Engineer: The target is a DprA winged helix domain-containing protein from the Terrabacteria group.

Target sequence: MKLPNKVITYKESLLAKFPIVLAILKDQEIAVDLLYKKMKSKVDDIGEFMEIMDCLYALGKIELDVKKGVIRYVA

Starting nanobody, numbered sequentially along the chain: QWQLVESGGGLVQAGGSLRLSCTASGFTFSTYDMGWYRQTAGNEREWVAFIRYEGLTIYADSVKGRFTISRDNAKNTVYLQMNSLKPEDTAVYYCAARRPGYRGFSWGQGTPVTVSS

The two are predicted to dock like this:
Amino acid sequence: MKLPNKVITYKESLLAKFPIVLAILKDQEIAVDLLYKKMKSKVDDIGEFMEIMDCLYALGKIELDVKKGVIRYVA
Amino acid sequence: QWQLVESGGGLVQAGGSLRLSCTASGFTFSTYDMGWYRQTAGNEREWVAFIRYEGLTIYADSVKGRFTISRDNAKNTVYLQMNSLKPEDTAVYYCAARRPGYRGFSWGQGTPVTVSS
Repeated sequence: MKLPNKVITYKESLLAKFPIVLAILKDQEIAVDLLYKKMKSKVDDIGEFMEIMDCLYALGKIELDVKKGVIRYVA
Repeated sequence: QWQLVESGGGLVQAGGSLRLSCTASGFTFSTYDMGWYRQTAGNEREWVAFIRYEGLTIYADSVKGRFTISRDNAKNTVYLQMNSLKPEDTAVYYCAARRPGYRGFSWGQGTPVTVSS
């Protein structure tokens, strides 16, 4: 069974944004609000931003410090 | 039955305050992200605020410093405290729920807010 073209295109677009986020995080931990501001021109909305975050967390590439409100890279 | 029920909307004067509530049922509230969107007639739904299941909050620039999102997992409720209201905040406000790792949002019915000048 094949997925619709729009679904496949969306997934490919989402994956292309992971390195952009990781490049920001490689040199610094960052407040989540500031990370979203840096990504705002590159994502469609907050939902896409959160999905990227969920994926990177599931892959073990980032961690979330809720008390400080920051995100950091996991090498 | 999945349900999101908003309340607290109404008419308020500019500069005033209003607190919206959204009570959830039919899912494990403490594991879901919650948020608020708003929509004016003829326009796309606009994101307002978001609170993750672990408590991390994020705000749209247009409301940051004026609006506060919070959650009470014991009451299965998310709140939006809206202070310093402007006529531009007039909209139907929708509660949204999101399961982490999934694409979609579930929506409430909406609660209208009117800010008079």

Analyst: All structures and outcomes here are computed predictions, plausible but untested by measurement.

Engineer: The starting nanobody is our first reference. Should I expect R52F with Y53R to boost binding?

Analyst: No, expect no real change. In the binder's CDR2, Phe52 keeps arginine's packing against target Met50 and Leu64 but loses its salt bridge to target Asp54. Binder Arg53 only grazes the target. New packing elsewhere may offset the lost bridge. The reference stays.

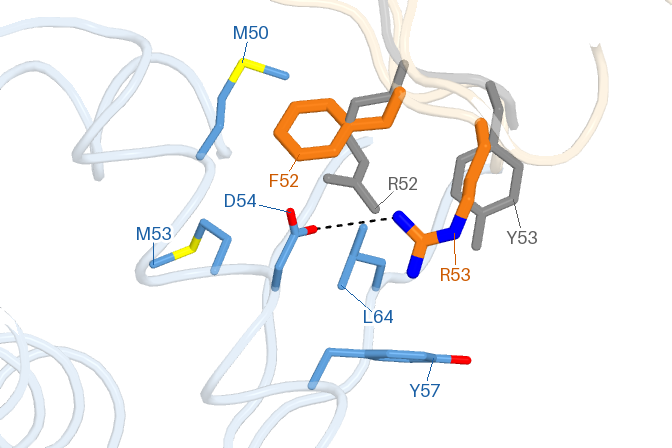
R52F and Y53R near target Met50, Asp54 and Leu64, with old side chains gray, new ones orange and target residues blue. Each close-up shows one of several predicted models, with close polar atoms joined by dashes; only those that persist from model to model count as bonds in the text.

Engineer: What do L56W, Y59R and R98S do to affinity?

Analyst: They lower predicted affinity sharply. In the reference, binder Leu56 rests against target Val32, Leu64 and Gly69, while Arg98 in CDR3 pairs with target Asp54. The variant has no reliable placement, so crowding by tryptophan and loss of the charge pair are only possible causes.

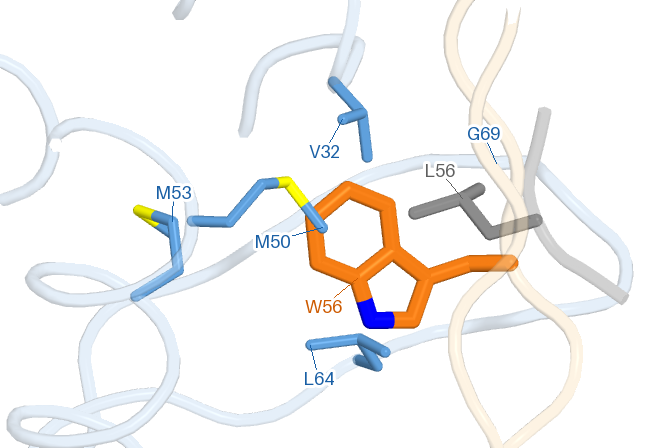
L56W near target Val32, Leu64 and Gly69.

Engineer: Pick the word for binding with L56F, R98F and R103Y: stronger or weaker?

Analyst: Much weaker, as modelled. Aromatic rings replace the same leucine and arginine, plus binder Arg103, which lay against target Tyr10. No dependable complex emerges to show what the rings would touch.

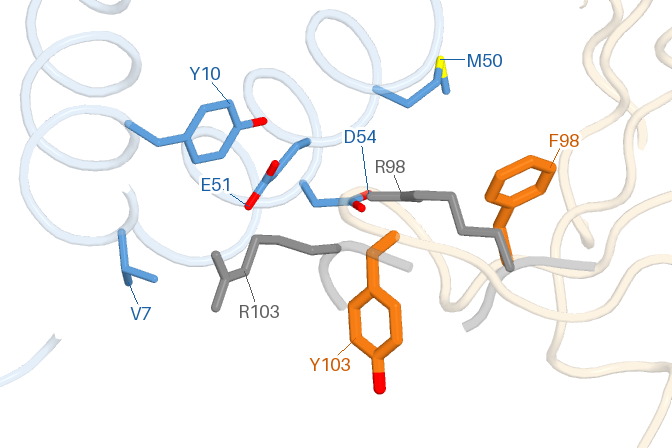
R103Y and R98F overlaid on the reference pose, near target Tyr10, Met50 and Asp54.

Engineer: Should G55L, R98K and F105S leave binding intact, or change it?

Analyst: Expect a large change for the worse. Binder Gly55 skimmed target Val66, and binder Phe105 covered target Gly47. Lysine preserves the charge at 98, but that is not enough in this combination, whose placement is uncertain.

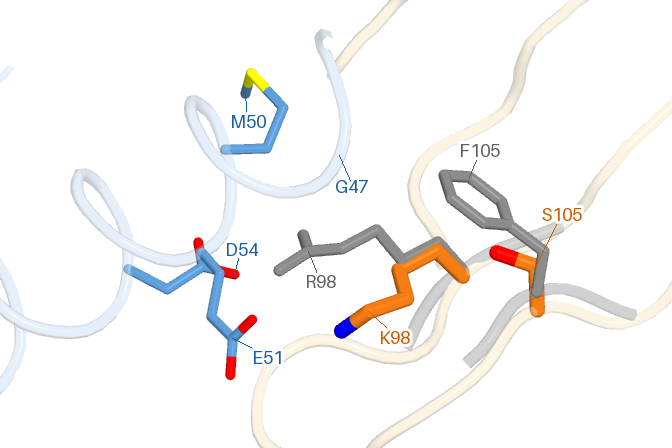
R98K and F105S overlaid on the reference pose, near target Gly47 and Asp54.

Engineer: Quick check on G55M with Y59W: gain, loss, or wash?

Analyst: A large predicted loss. Binder Gly55 and Tyr59 only brushed target Val66 and Asp33, and the variant cannot be placed reliably, so contacts don't explain it. Perhaps CDR2 needs a backbone shape that glycine adopts easily.

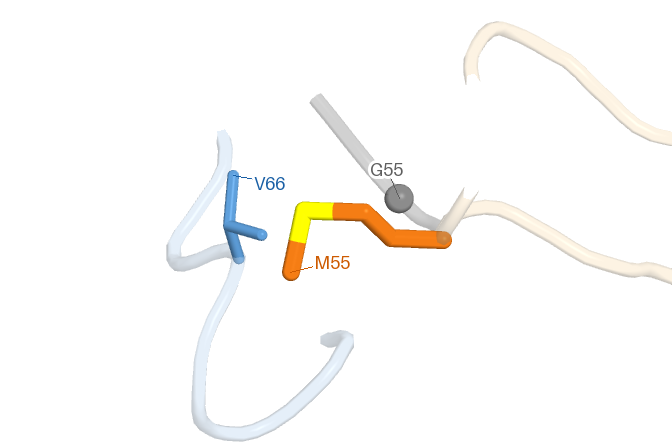
G55M beside target Val66.

Engineer: Should I expect a boost from R52V with R103T?

Analyst: No, expect about the same binding. Binder Val52 gives up the bridge to target Asp54 and hardly reaches target Met50, while binder position 103 trades target Tyr10 for Glu51. Neither arginine appears essential.

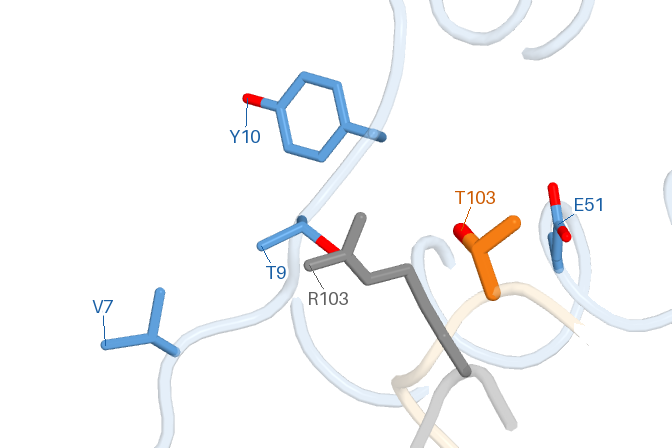
R103T near target Tyr10 and Glu51.

Engineer: What do G101R and R103H do to affinity?

Analyst: They raise it, by prediction. Binder Arg101 keeps glycine's backbone hydrogen bond to target Asp54 and adds packing there. Where binder Arg103 simply leaned on target Tyr10, histidine packs against and hydrogen-bonds to both Tyr10 and Glu51. Its compact polar ring seems suited to that pair, though either replacement could drive the gain. Both enter the reference.

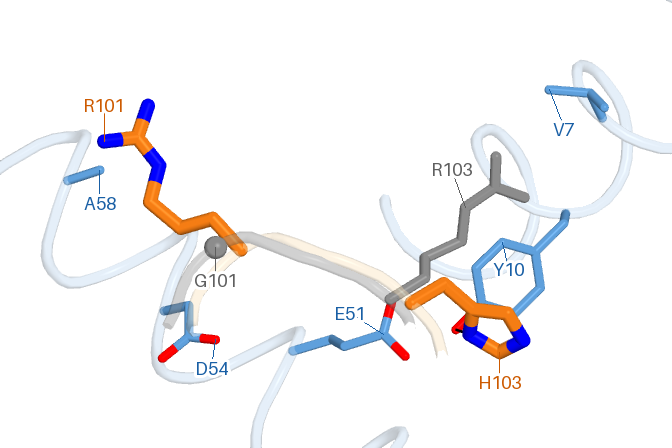
R103H and G101R near target Tyr10, Glu51 and Asp54.

Engineer: Stronger or weaker with L56E, T57R and P100H?

Analyst: Far weaker in the prediction, with no trustworthy placement. Binder Thr57 and Pro100 made only glancing contacts, whereas Leu56 occupied the nonpolar patch around target Val32 and Leu64. Burying a charged glutamate there would probably be costly.

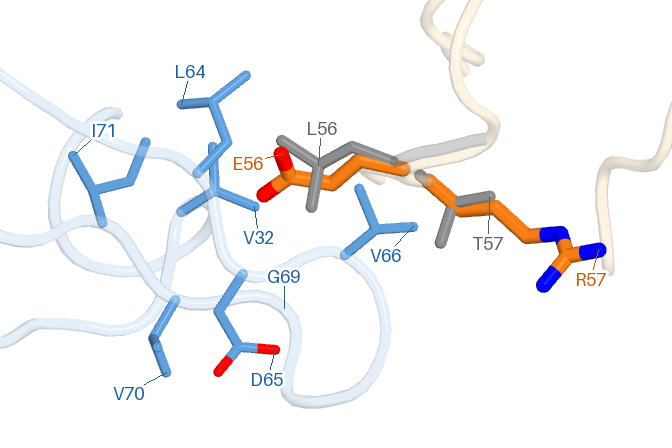
L56E and T57R overlaid on the reference pose, near target Val32, Leu64 and Gly69.

Engineer: Do G55F, R98Y and Y102R leave binding intact, or change it?

Analyst: They change predicted binding greatly, for the worse. The binder shifts, and its Tyr98 meets target Gly47 and Glu51 where arginine met Met50 and Asp54. Binder Phe55 and Arg102 find no lasting partner, and Leu56 loses target Val32 and Gly69, suggesting a loosened hydrophobic grip.

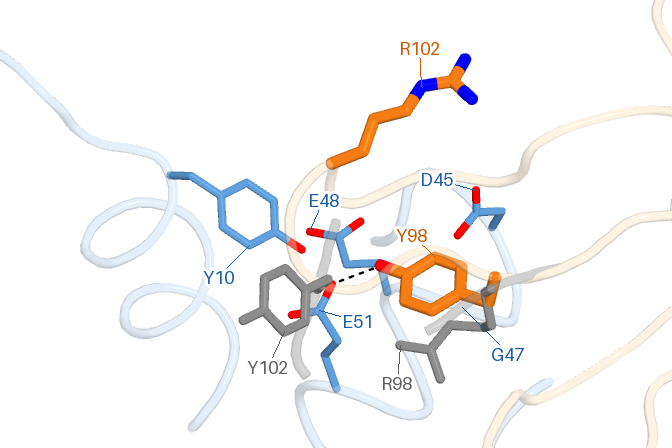
R98Y and Y102R near target Gly47 and Glu51, with the old binder overlaid on the new pose.

Engineer: R52Y, G55A and I58T: gain, loss, or wash?

Analyst: A heavy computed loss. Binder Tyr52 retains target Met50 without the salt bridge, and binder Ala55 gains packing against target Val66. At binder position 58, the smaller, more polar threonine loses target Tyr36 and Ile46. Since the bridge was dispensable earlier, suspicion falls on Thr58 or Ala55.

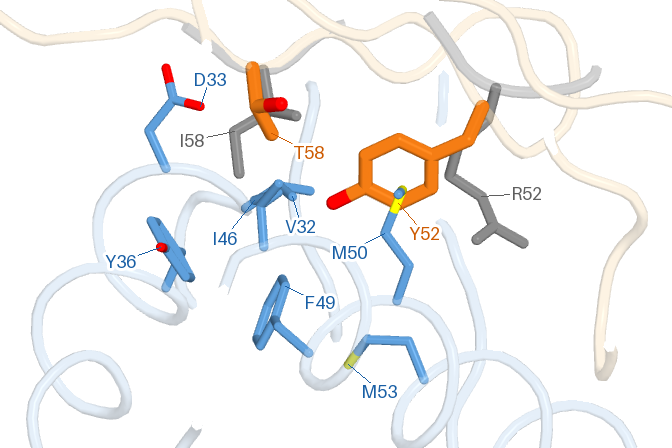
I58T and R52Y near target Tyr36, Ile46 and Met50.

Engineer: Should R52N, R101Y and H103F boost binding?

Analyst: No, expect a steep decline. Binder Tyr101 preserves the contacts with target Asp54, but Asn52 loses target Met50 and the salt bridge. Binder Phe103 extends its packing to target Lys11 and Leu14, yet cannot make histidine's hydrogen bonds. Extra packing apparently fails to cover those losses.

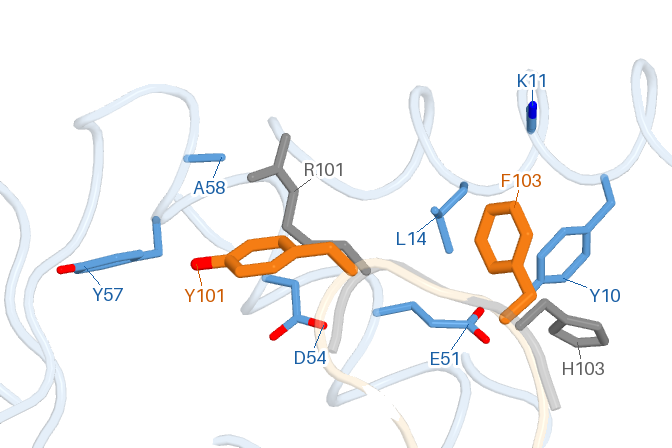
H103F and R101Y near target Tyr10, Leu14, Glu51 and Asp54.

Engineer: What happens to affinity with L56S and R98Q?

Analyst: It is predicted to fall a long way, and the binding arrangement is unresolved. Serine offers little to the target's nonpolar Val32 and Leu64, and neutral glutamine cannot form a salt bridge with its Asp54. Either could be responsible.

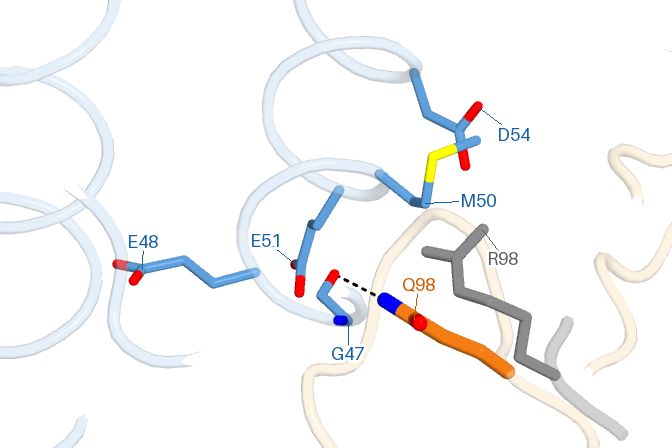
R98Q near target Met50, Glu51 and Asp54.

Engineer: Stronger or weaker with R98L, Y102W and H103F?

Analyst: Much weaker is the prediction, without a credible placement. Binder Tyr102 was marginal, but Arg98 and His103 supplied charge and hydrogen bonds to target Asp54, Glu51 and Tyr10. Hydrophobic replacements plausibly suit that acidic surface poorly.

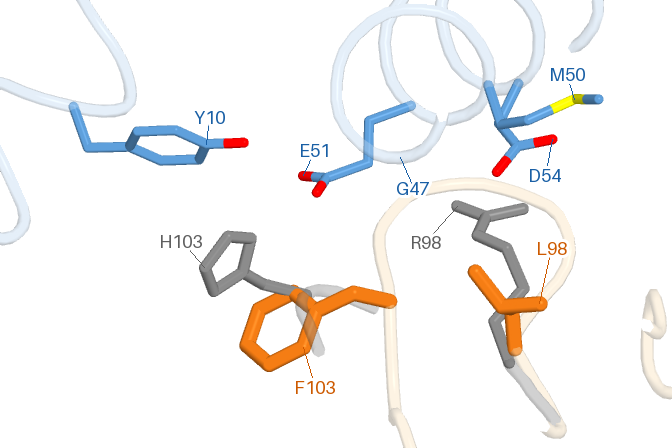
H103F and R98L overlaid on the reference pose, near target Tyr10, Glu51 and Asp54.

Engineer: Should Y59R, P100K and G104M leave binding intact, or change it?

Analyst: Expect a change for the worse. Binder Arg59 keeps a backbone hydrogen bond to target Asp33 and adds a salt bridge, but binder Lys64 loses its own bridge to that residue. The binder's Lys100 and Met104 offer little or no contact, and its His103 lets go of target Tyr10. The new charge pair seems merely to replace an existing one.

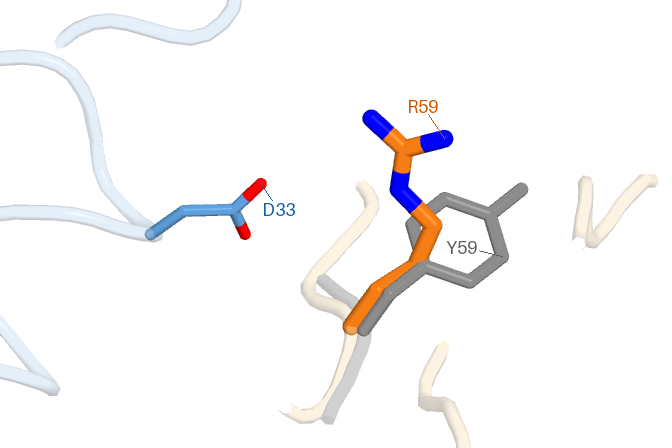
Y59R beside target Asp33.

Engineer: Quick check on D33N, Y53R and E54Q: gain, loss, or wash?

Analyst: A predicted gain. Binder Asp33, in CDR1, sat close to the like charge of target Asp54. Asparagine hydrogen-bonds to it instead, and binder Arg53 adds a salt bridge where tyrosine had no steady partner. Binder Gln54 stays peripheral, while Arg98 leaves target Met50 and Asp54 and picks up Tyr10 and Asp45. Better charge matching is a likely explanation. All three replacements join the reference.

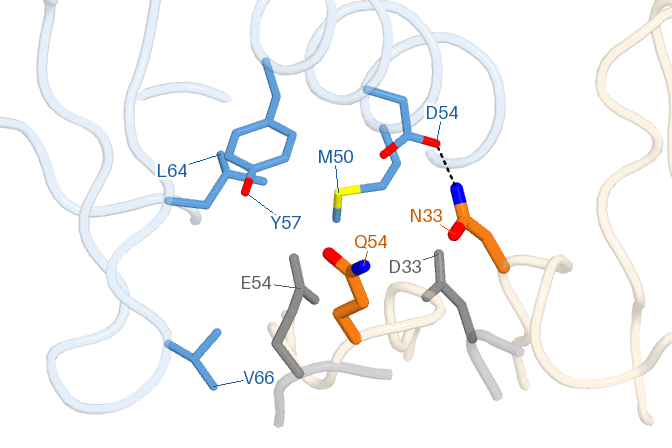
D33N and E54Q near target Met50, Asp54 and Val66.

Engineer: Should I expect R98K with R101G to boost binding?

Analyst: No, expect a large decline. Binder Arg98 linked target Tyr10, Asp45, Gly47 and Glu51, whereas lysine holds only Glu51. Binder position 101 makes faint contact either way, and Arg53 loses its bridge to target Asp54. Arginine's broad, branched tip may reach partners that lysine cannot, though glycine could also loosen the loop.

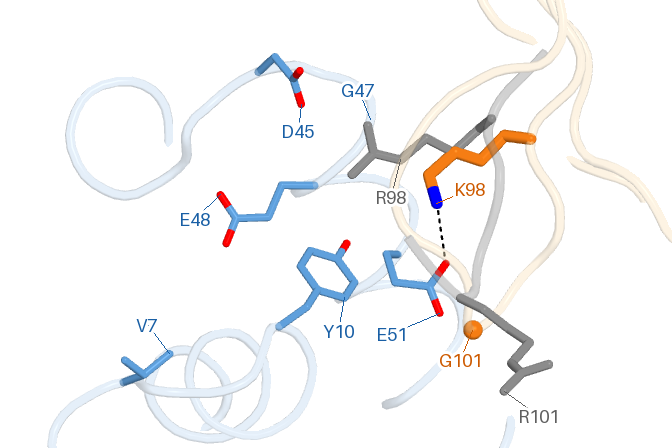
R98K and R101G near target Tyr10, Asp45 and Glu51.

Engineer: What do F50Q, I58L and Y102W do to affinity?

Analyst: They cut modelled affinity severely, leaving the new contacts uncertain. Binder Phe50 covered target Ile46, Gly47 and Met50, and binder Ile58 fitted against target Val32, Asp33, Tyr36 and Ile46. Binder Tyr102 hardly participated. Removing the ring at 50 and moving the branch at 58 may spoil a close hydrophobic fit.

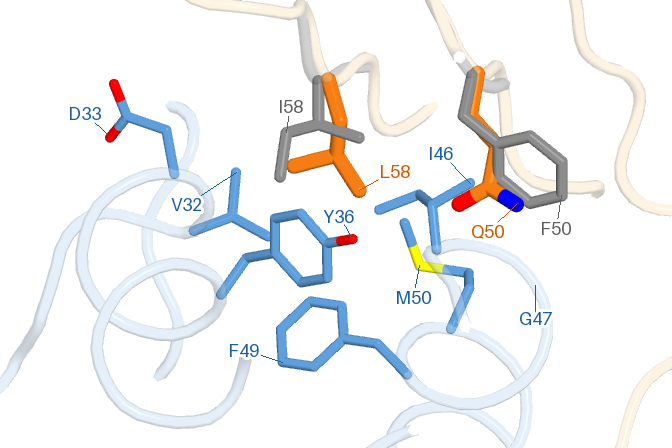
I58L and F50Q overlaid on the reference pose, near target Tyr36, Ile46 and Met50.

Engineer: Pick the word for R52F, T57A and F105T: stronger or weaker?

Analyst: Stronger, as predicted. Binder Phe52 drops the bridge to target Asp54 and adds target Met53 to its Met50 and Leu64 contacts. Binder Ala57 still only skims target Val32, Thr105 loses phenylalanine's packing, and Ile58 gains target Phe49. R52F came without benefit in the first round. It may suit this background better because binder Asn33 now partners target Asp54, but its effect is not isolated. The reference takes all three replacements.

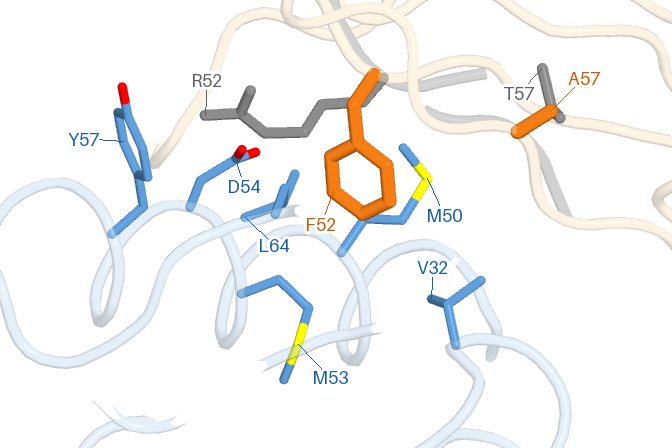
R52F and T57A near target Val32, Met50, Met53 and Leu64.

Engineer: Should T31E, R101G and H103R leave binding intact, or change it?

Analyst: Expect it to stay intact. Binder Glu31, like threonine, has no stable contact. Binder Gly101 loses packing against target Asp54, Cys55 and Ala58, and Arg103 touches target Tyr10 without histidine's hydrogen bonds. The contacts don't explain why undoing an earlier gain costs so little. The reference stays.

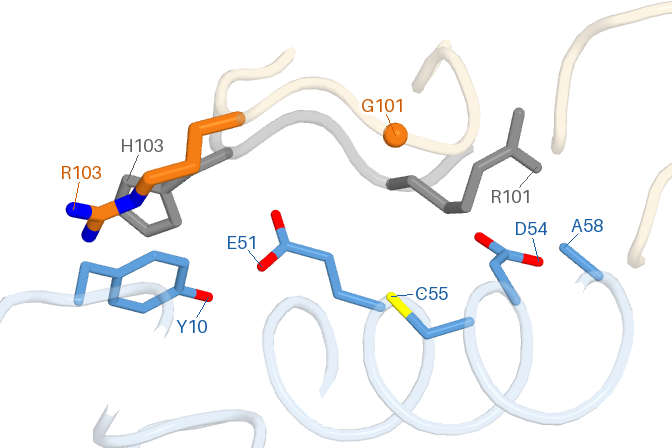
H103R and R101G near target Tyr10, Glu51, Asp54 and Ala58.

Engineer: Which design is best overall?

Analyst: The one carrying D33N, R52F, Y53R, E54Q, T57A, G101R, R103H and F105T. It is predicted to bind far better than the start, with a confidently modelled interface.

Its sequence: QWQLVESGGGLVQAGGSLRLSCTASGFTFSTYNMGWYRQTAGNEREWVAFIFRQGLAIYADSVKGRFTISRDNAKNTVYLQMNSLKPEDTAVYYCAARRPRYHGTSWGQGTPVTVSS

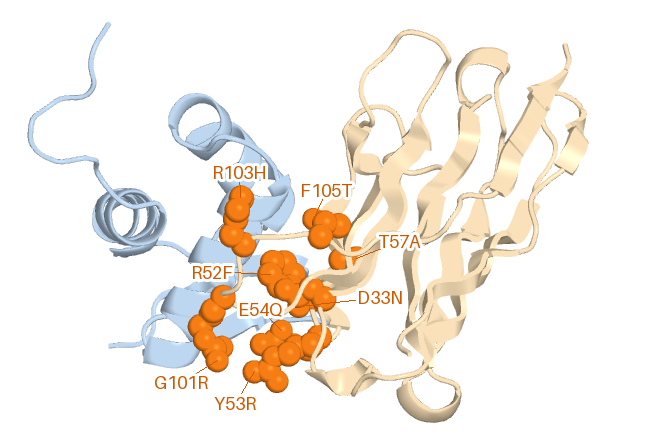
The whole final complex, with the target pale blue, the binder pale orange and side chains that differ from the start as orange spheres.

Engineer: What does this target want from a binder?

Analyst: The predictions favor a hydrophobic center. Binder Trp47, Phe50 and Ile58 surround target Ile46, binder Phe52 covers target Met50 and Met53, and binder Leu56 meets target Val32 and Leu64.

Around it, they favor hydrogen-bond donors and positive charge facing the target's acids: binder Asn33 for target Asp54, binder Arg98 for target Glu51, and binder Lys64 and the Tyr59 backbone for target Asp33. The binder's Arg101 and His103 help as a pair early on, but appear replaceable later.

They disfavor an acid beside target Asp54, and replacing binder Gly55, Leu56, Ile58 or Arg98. Every round touching those four positions fares far worse, even with conservative replacements, although each also changes something else, so no single residue's importance is established.